Designing a nanobody against ArsD

The target is ArsD, the trans-acting repressor of the arsenical resistance operon, from Eubacterium.

Target sequence: MKVLELFEPAAIDVSDEDARVDAVIQALVNAGETVKRYDIIGMKKDFAENEMVENLLDAEGPEVLPITLIDGVLVKQGGYPSNTEIANWFGITEDTIAACCRASGKGCGSCGGCGGKHES

Starting nanobody (VHH) sequence: EVQLLESGGGEVQPGGSLRLSCAASGFTVSENWMSWYRQAPGKQREWVSVITRGGRALYAESVKGRFTISRDNAKNTLYLQMSSLRAEDTAVYYCAKDEDDGGDAYDYWGQGTLVTVKP

Here is the predicted structure of the unmutated complex.
Amino acid sequence: MKVLELFEPAAIDVSDEDARVDAVIQALVNAGETVKRYDIIGMKKDFAENEMVENLLDAEGPEVLPITLIDGVLVKQGGYPSNTEIANWFGITEDTIAACCRASGKGCGSCGGCGGKHES
Amino acid sequence: EVQLLESGGGEVQPGGSLRLSCAASGFTVSENWMSWYRQAPGKQREWVSVITRGGRALYAESVKGRFTISRDNAKNTLYLQMSSLRAEDTAVYYCAKDEDDGGDAYDYWGQGTLVTVKP
Repeated sequence: MKVLELFEPAAIDVSDEDARVDAVIQALVNAGETVKRYDIIGMKKDFAENEMVENLLDAEGPEVLPITLIDGVLVKQGGYPSNTEIANWFGITEDTIAACCRASGKGCGSCGGCGGKHES
Repeated sequence: EVQLLESGGGEVQPGGSLRLSCAASGFTVSENWMSWYRQAPGKQREWVSVITRGGRALYAESVKGRFTISRDNAKNTLYLQMSSLRAEDTAVYYCAKDEDDGGDAYDYWGQGTLVTVKP
């Protein structure tokens, strides 16, 4: 059981990347993992309360977003996690992610879908 | 008592510049994330910019490269330098102290200052 925290830049328009990220997050939640998403516009206090996140923003600027933490440890900055990264971090398969996307009723392109957790 | 007083609005032509000020009392500007918001007539309020406690500035895409948020800690004052102004920037501009308990930026606002960019 791991906690993924995603600190996100200001949302602009829905994109294929947004849809992919939504689908992979749903696959994690369906697999029983905890995911917390914080956007900079609506949840500034959560950014300010995380010393690592604020320090990265102050040192490197807004291009450091999005920031991904797993159990409070920085694992990625400057881009959303890929499906492969999520699969590796959480021990789920990309096929499980793919099934989740298809179950959501929308094509996920490179996402690969949603489904149940797949044991290794 | 938290108080915020915006000033510096006015009428300008497209391409013009204005500097907005927000005098704060009852709290220390540099110890808080501070934001600018704006509201055009008949529109929802929209976020414009934020400055972190460490002084890092972030901007909405619609104003990036044209607006600069800053502060003067000795005067406990937040600023918004606006340049290359466009008709769509016409709005009442508000400064805000971002609130700890929910991220709801309008919990502490001033009365606002009107910026009018003639079409």

The site is largely helical, mixing hydrophobic target residues (Ile40, Ile41, Phe47, Ala48, Leu57) with charged ones (Lys44, Glu54, Asp58). The nanobody meets it with all three CDR loops and part of its framework. Numbering runs sequentially along each chain and follows no antibody scheme. All structures and binding effects described here are computed, not measured.

Round 1. What happens when the starting design takes T52S in CDR2, with G102A and G103F in CDR3?
Result: The set is predicted to be harmful and is dropped. Binder Thr52 hydrogen-bonds to target Asp58, while the two glycines make little or no contact. Serine keeps a hydroxyl, but the variant cannot be placed reliably on the target, so the cause is unclear.

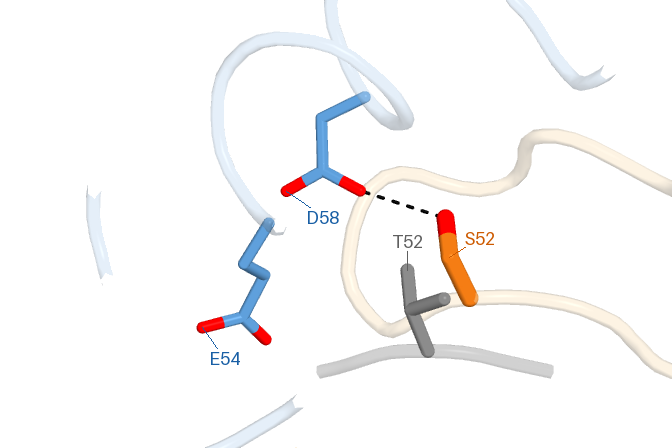
T52S beside target Glu54 and Asp58, with the old side chain gray, the new one orange and target residues blue. Throughout, dashed lines are the polar contacts of just the one model drawn; the description keeps to bonds found in a majority of the models.

Round 2. How do R53S, G54A, D101T and G103R fare together?
Result: They are predicted to be harmful, and the starting design stays. Binder Arg53 forms a salt bridge with target Glu54 and a hydrogen bond to the backbone of target Ala48; the other three positions hardly engage. No dependable pose emerges, perhaps because serine lacks arginine's reach and charge, though no mutation is isolated.

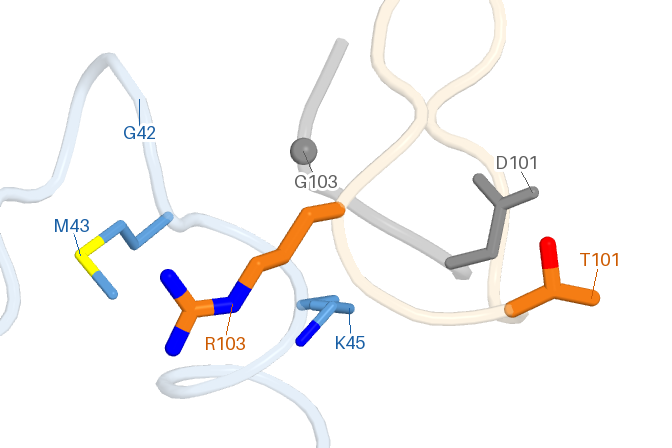
G103R and D101T, overlaid on the earlier pose, near target Gly42, Met43 and Lys45.

Round 3. What does R56Y do in CDR2?
Result: This mutation is predicted to be harmful and is not kept. Binder Arg56 hydrogen-bonds to the target backbone at Leu57, Asp58 and Ala59 and rests against target Asp58 and Gly61. With tyrosine the pose is uncertain; a rigid ring may fit this helix end poorly.

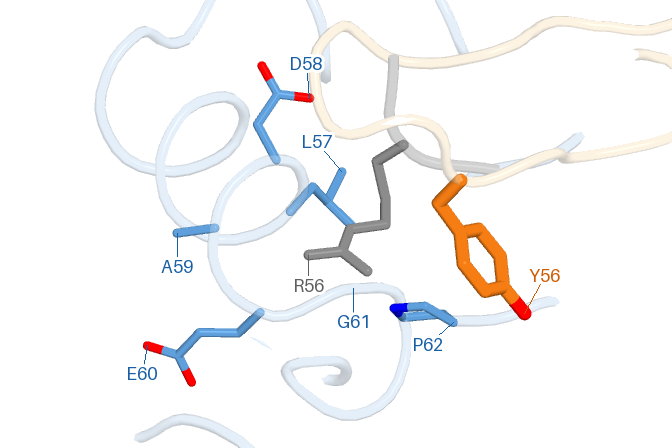
R56Y beside the target stretch from Leu57 to Pro62.

Round 4. What about G54R?
Result: Arginine here is predicted to be harmful, so glycine stays. Binder Gly54 only grazes target Glu54 and Asp58. A positive charge might seem to suit these acids, yet no reliable complex results, possibly because the CDR2 turn needs glycine's small size or flexibility.

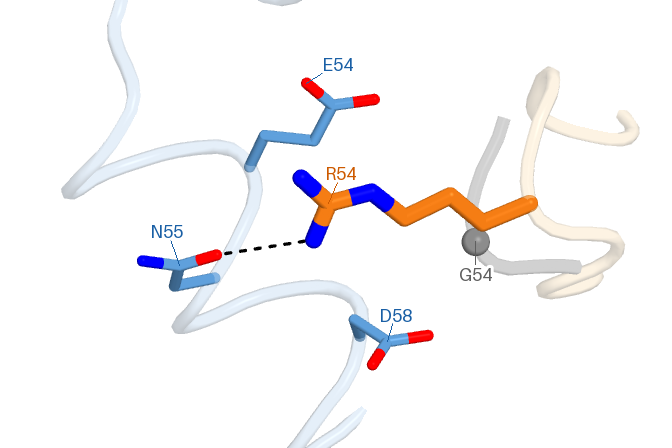
G54R near target Glu54, Asn55 and Asp58.

Round 5. How does R56T fare?
Result: Predicted to be very helpful, it gives the best design so far. Binder Thr56 keeps the hydrogen bond to the target Leu57 backbone, bonds to target Asp58 and packs against both. Arginine's other backbone bonds disappear, as does binder Leu58's packing on target Ile40. A short side chain offering both a hydroxyl and a methyl probably fits this helix end more snugly than arginine or tyrosine.

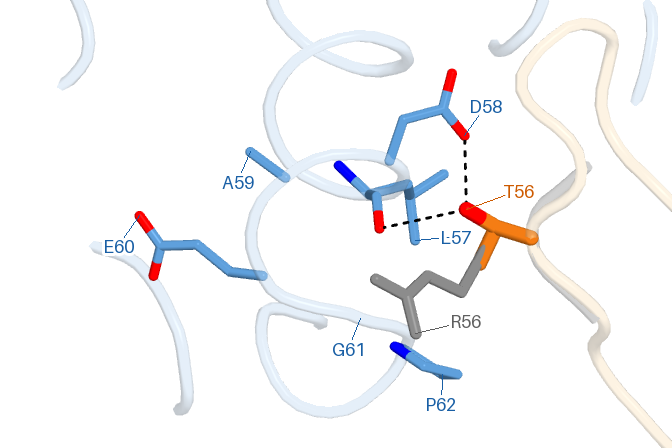
R56T beside the target stretch from Leu57 to Pro62.

Round 6. What do D100S, G102H and D104E do in CDR3 of the Thr56 design?
Result: They are predicted to be harmless, leaving things about level, and are not carried forward. Binder Ser100 makes backbone hydrogen bonds with target Lys44 and Lys45, and binder His102 with target Gly42, while binder Glu104 stays clear. Other contacts appear too, but binder Glu99 stops packing on target Ala48. New contacts need not add up to a better design.

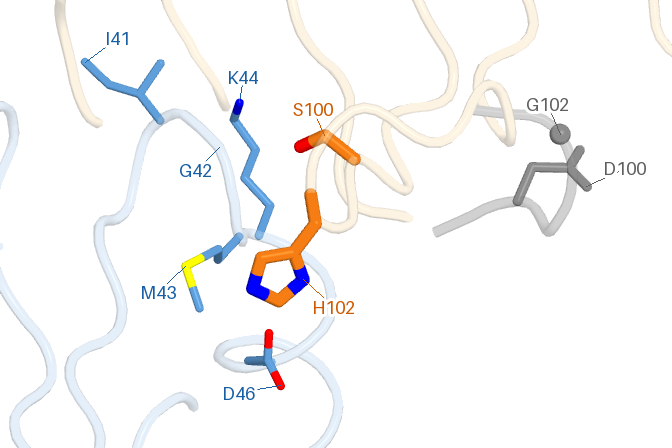
D100S and G102H near target Gly42, Lys44 and Asp46, with the old binder overlaid on the new pose.

Round 7. What follows from R53I, T56N, D100G and D101L?
Result: The combination is predicted to be very harmful and is discarded. It removes binder Arg53's salt bridge to target Glu54, replaces the threonine lying against target Leu57 and Asp58, and alters CDR3 beside target Lys45. Any of these could explain why no convincing pose is found.

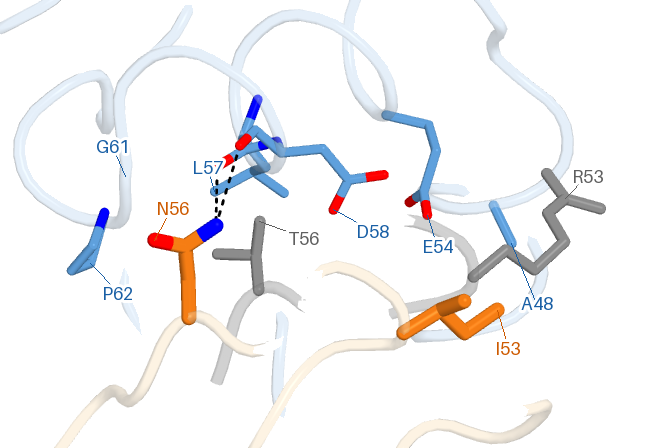
T56N and R53I near target Ala48, Glu54, Leu57 and Asp58.

Round 8. How does the design respond to W33L, V50S, T52K and G102Q?
Result: These are predicted to be very harmful, and none is kept. Binder Trp33, in CDR1, spans target Ile40, Lys44, Phe47, Ala48, Glu54 and Leu57 and hydrogen-bonds to that glutamate. Leucine is smaller and cannot make this bond. The uncertain pose may equally reflect disturbing binder Val50, which lies on target Lys44, or binder Thr52.

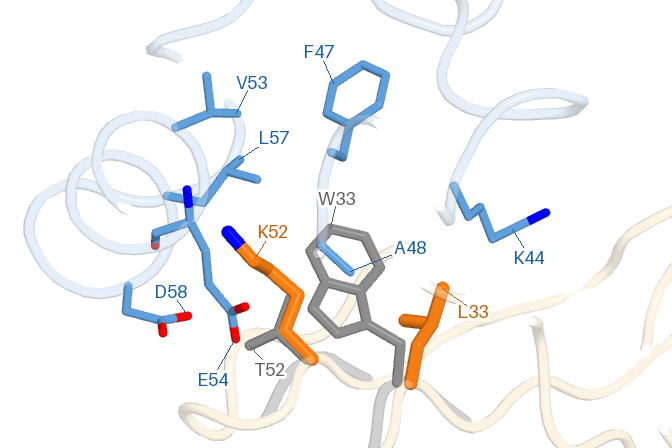
W33L and T52K, overlaid on the earlier pose, near target Lys44, Phe47, Glu54 and Asp58.

Round 9. What is the effect of T52I, R53Y, L58D and G103S?
Result: The group is predicted to be very harmful and is set aside. The binder gives up a hydroxyl that bonds to target Asp58 and the charge that pairs with target Glu54, and places an acid where its Leu58 rests on target Pro62. With no trustworthy pose, these remain possible causes.

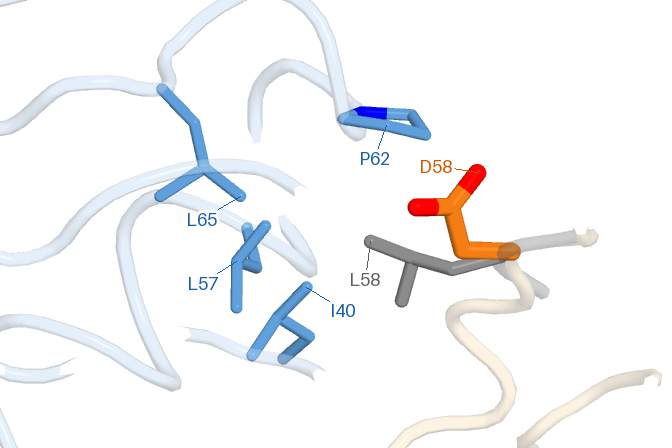
L58D, overlaid on the earlier pose, near target Ile40, Leu57, Pro62 and Leu65.

Round 10. What does T52R do alone?
Result: It is predicted to be very harmful, so binder Thr52 stays, with its hydrogen bond to target Asp58. Arginine could in principle pair with that acid, but the variant finds no settled position. The space is probably too tight for a long side chain.

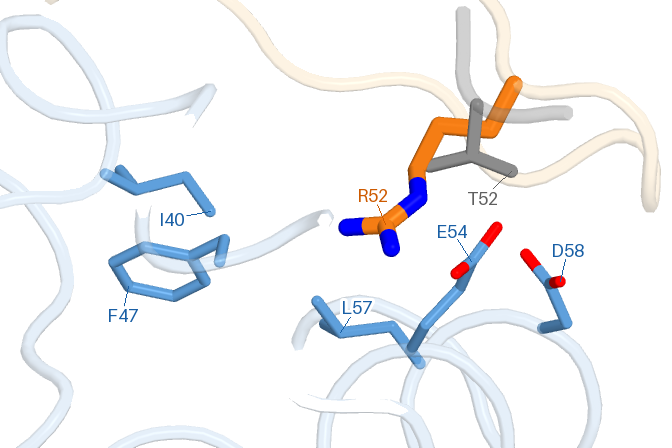
T52R among target Ile40, Phe47, Glu54, Leu57 and Asp58.

Round 11. And R53Q, T56A and G103K?
Result: Together they are predicted to be very harmful and are dropped. Glutamine cannot form the salt bridge to target Glu54, alanine has no hydroxyl for target Leu57 and Asp58, and lysine brings like charge near target Lys45. The pose is unreliable, and the three effects cannot be separated.

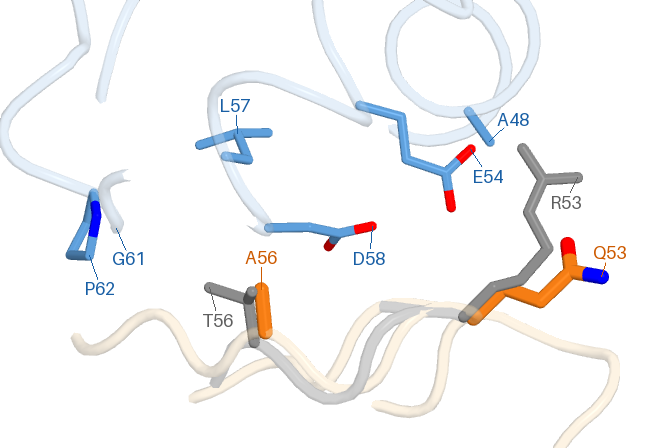
T56A and R53Q near target Ala48, Glu54, Leu57 and Asp58.

Round 12. What comes of V29F, D100S, G103Q and D104E?
Result: The set is predicted to be helpful, and all four enter the best design so far. Binder positions 29 and 104 have no lasting contact before or after. Binder Ser100 only brushes target Lys45, where aspartate made a backbone hydrogen bond, and binder Gln103 skims target Gly42, Lys45 and Asp46. These contacts do not explain the gain.

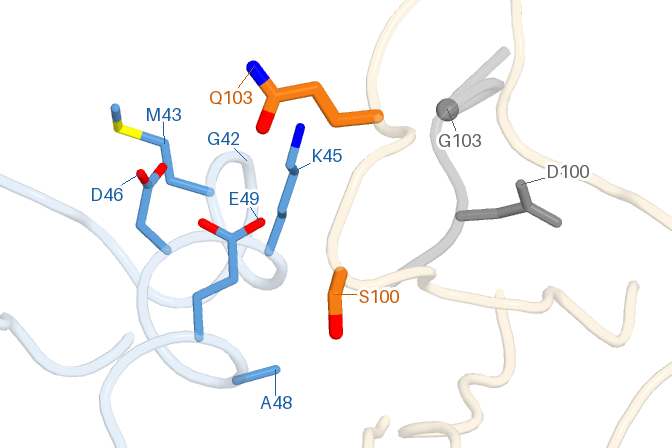
D100S and G103Q near target Gly42, Lys45 and Asp46, with the old binder overlaid on the new pose.

Round 13. What happens on adding V50P, E99F and G102H?
Result: Predicted to be helpful, the trio joins the best design so far. Binder Pro50 keeps valine's contact with target Lys44 and also reaches target Ile41. Binder Phe99 lies against target Lys45, which glutamate only grazed, and binder His102 packs and hydrogen-bonds with target Glu49. Nearby, binder Leu58 regains target Ile40, and the binder's Gly54 backbone bonds to target Asp58. Broader coverage of the site plausibly explains the joint gain.

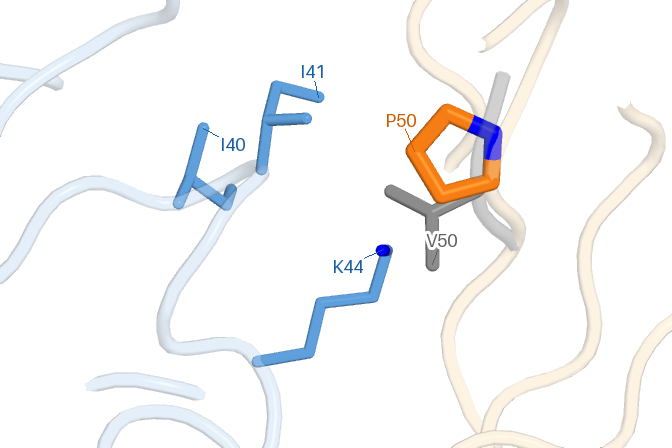
V50P beside target Ile40, Ile41 and Lys44.

Round 14. How do D98Y, D101Y, H102E and Y106S fare in CDR3?
Result: They are predicted to be very harmful and are not kept. Both new tyrosines touch target Lys44, but its salt bridge with binder Asp98 is gone. Binder Glu102 loses histidine's hold on target Glu49, perhaps through repulsion, while binder position 106 stays out of contact. The nanobody shifts, so its Trp33 leaves target Lys44 and its Pro50 leaves both target Ile41 and Lys44.

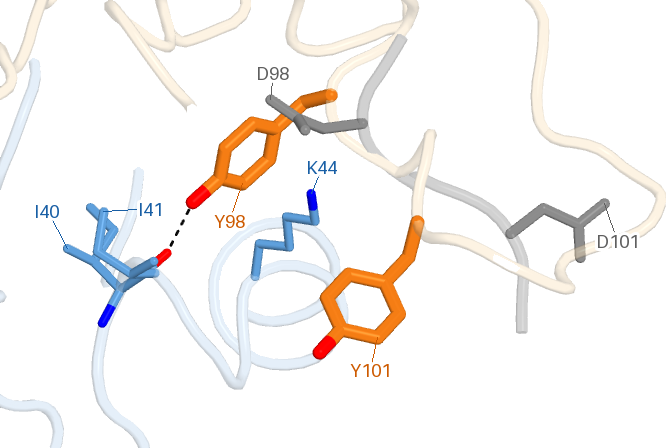
D98Y and D101Y near target Ile40, Ile41 and Lys44.

Round 15. What about W33P, A57L and D101R?
Result: This set is predicted to be very harmful and is discarded. Binder Ala57 and Asp101 touch the target only lightly, whereas proline removes Trp33's broad packing and its bond to target Glu54. That is the likeliest reason no credible pose remains, though it is not tested alone.

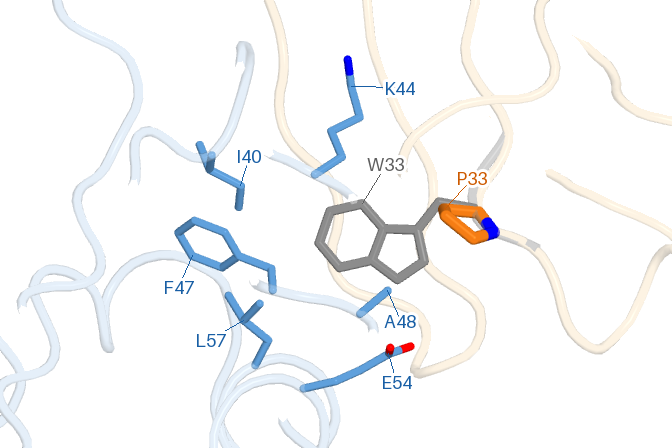
W33P, overlaid on the earlier pose, among target Ile40, Lys44, Phe47 and Glu54.

Round 16. What does T56S do?
Result: Serine is predicted to be harmful, so threonine stays. Binder Ser56 keeps the hydrogen bonds to target Asp58 and the target Leu57 backbone but no longer packs on either residue, suggesting that the methyl matters. Binder Phe99 gains target Ala48, while binder Gly54 loses its bond to target Asp58 and binder His102 its packing on target Glu49.

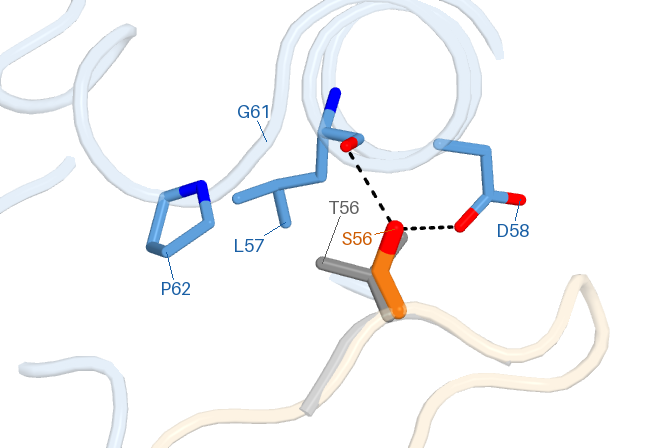
T56S beside target Leu57, Asp58, Gly61 and Pro62.

Round 17. What happens when P50V restores the original valine?
Result: The reversal is predicted to be very harmful, and proline stays. Binder Val50 still touches target Lys44 but misses target Ile41. Packing is also lost between binder Leu58 and target Ile40, and between binder His102 and target Glu49. This isolates a contribution from proline, which may shape the start of CDR2 so that other residues seat better.

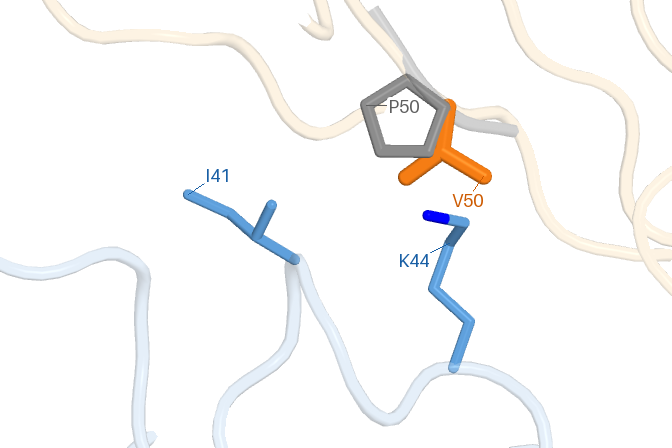
P50V beside target Ile41 and Lys44.

The best design overall comes from round 13 and is predicted to be far better than the start, although its modelled interface is only moderately certain. It carries V29F, V50P, R56T, E99F, D100S, G102H, G103Q and D104E.

Final sequence: EVQLLESGGGEVQPGGSLRLSCAASGFTFSENWMSWYRQAPGKQREWVSPITRGGTALYAESVKGRFTISRDNAKNTLYLQMSSLRAEDTAVYYCAKDFSDHQEAYDYWGQGTLVTVKP

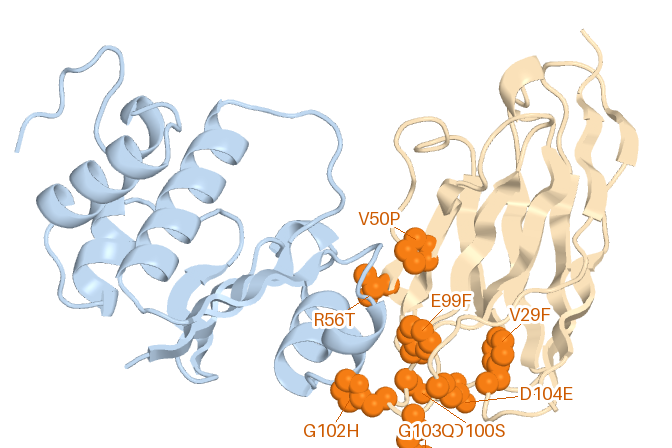
The final complex, with the target pale blue, the binder pale orange and side chains that differ from the start as orange spheres.

What does this target want from a binder? The predictions favor a large aromatic at binder position 33, where tryptophan covers the patch around target Phe47 and Ala48. Beside it, binder Trp47, Pro50 and Leu58 together cover target Ile40, Ile41 and Pro62, with direct support for proline over valine.

Along target Glu54 to Asp58, they favor compact threonines at binder positions 52 and 56, glycine at 54, and arginine at 53 for the salt bridge. In CDR3, the favored design pairs Asp98 with target Lys44, Phe99 with target Lys45 and His102 with target Glu49. The evidence for these three, as for binder Trp33 and Arg53, comes from modelled contacts and grouped mutations.

The predictions argue against arginine at binder positions 52 or 54 despite the nearby acids, against either enlarging Thr56 or trimming its methyl, and against combinations that remove Trp33 or either salt bridge.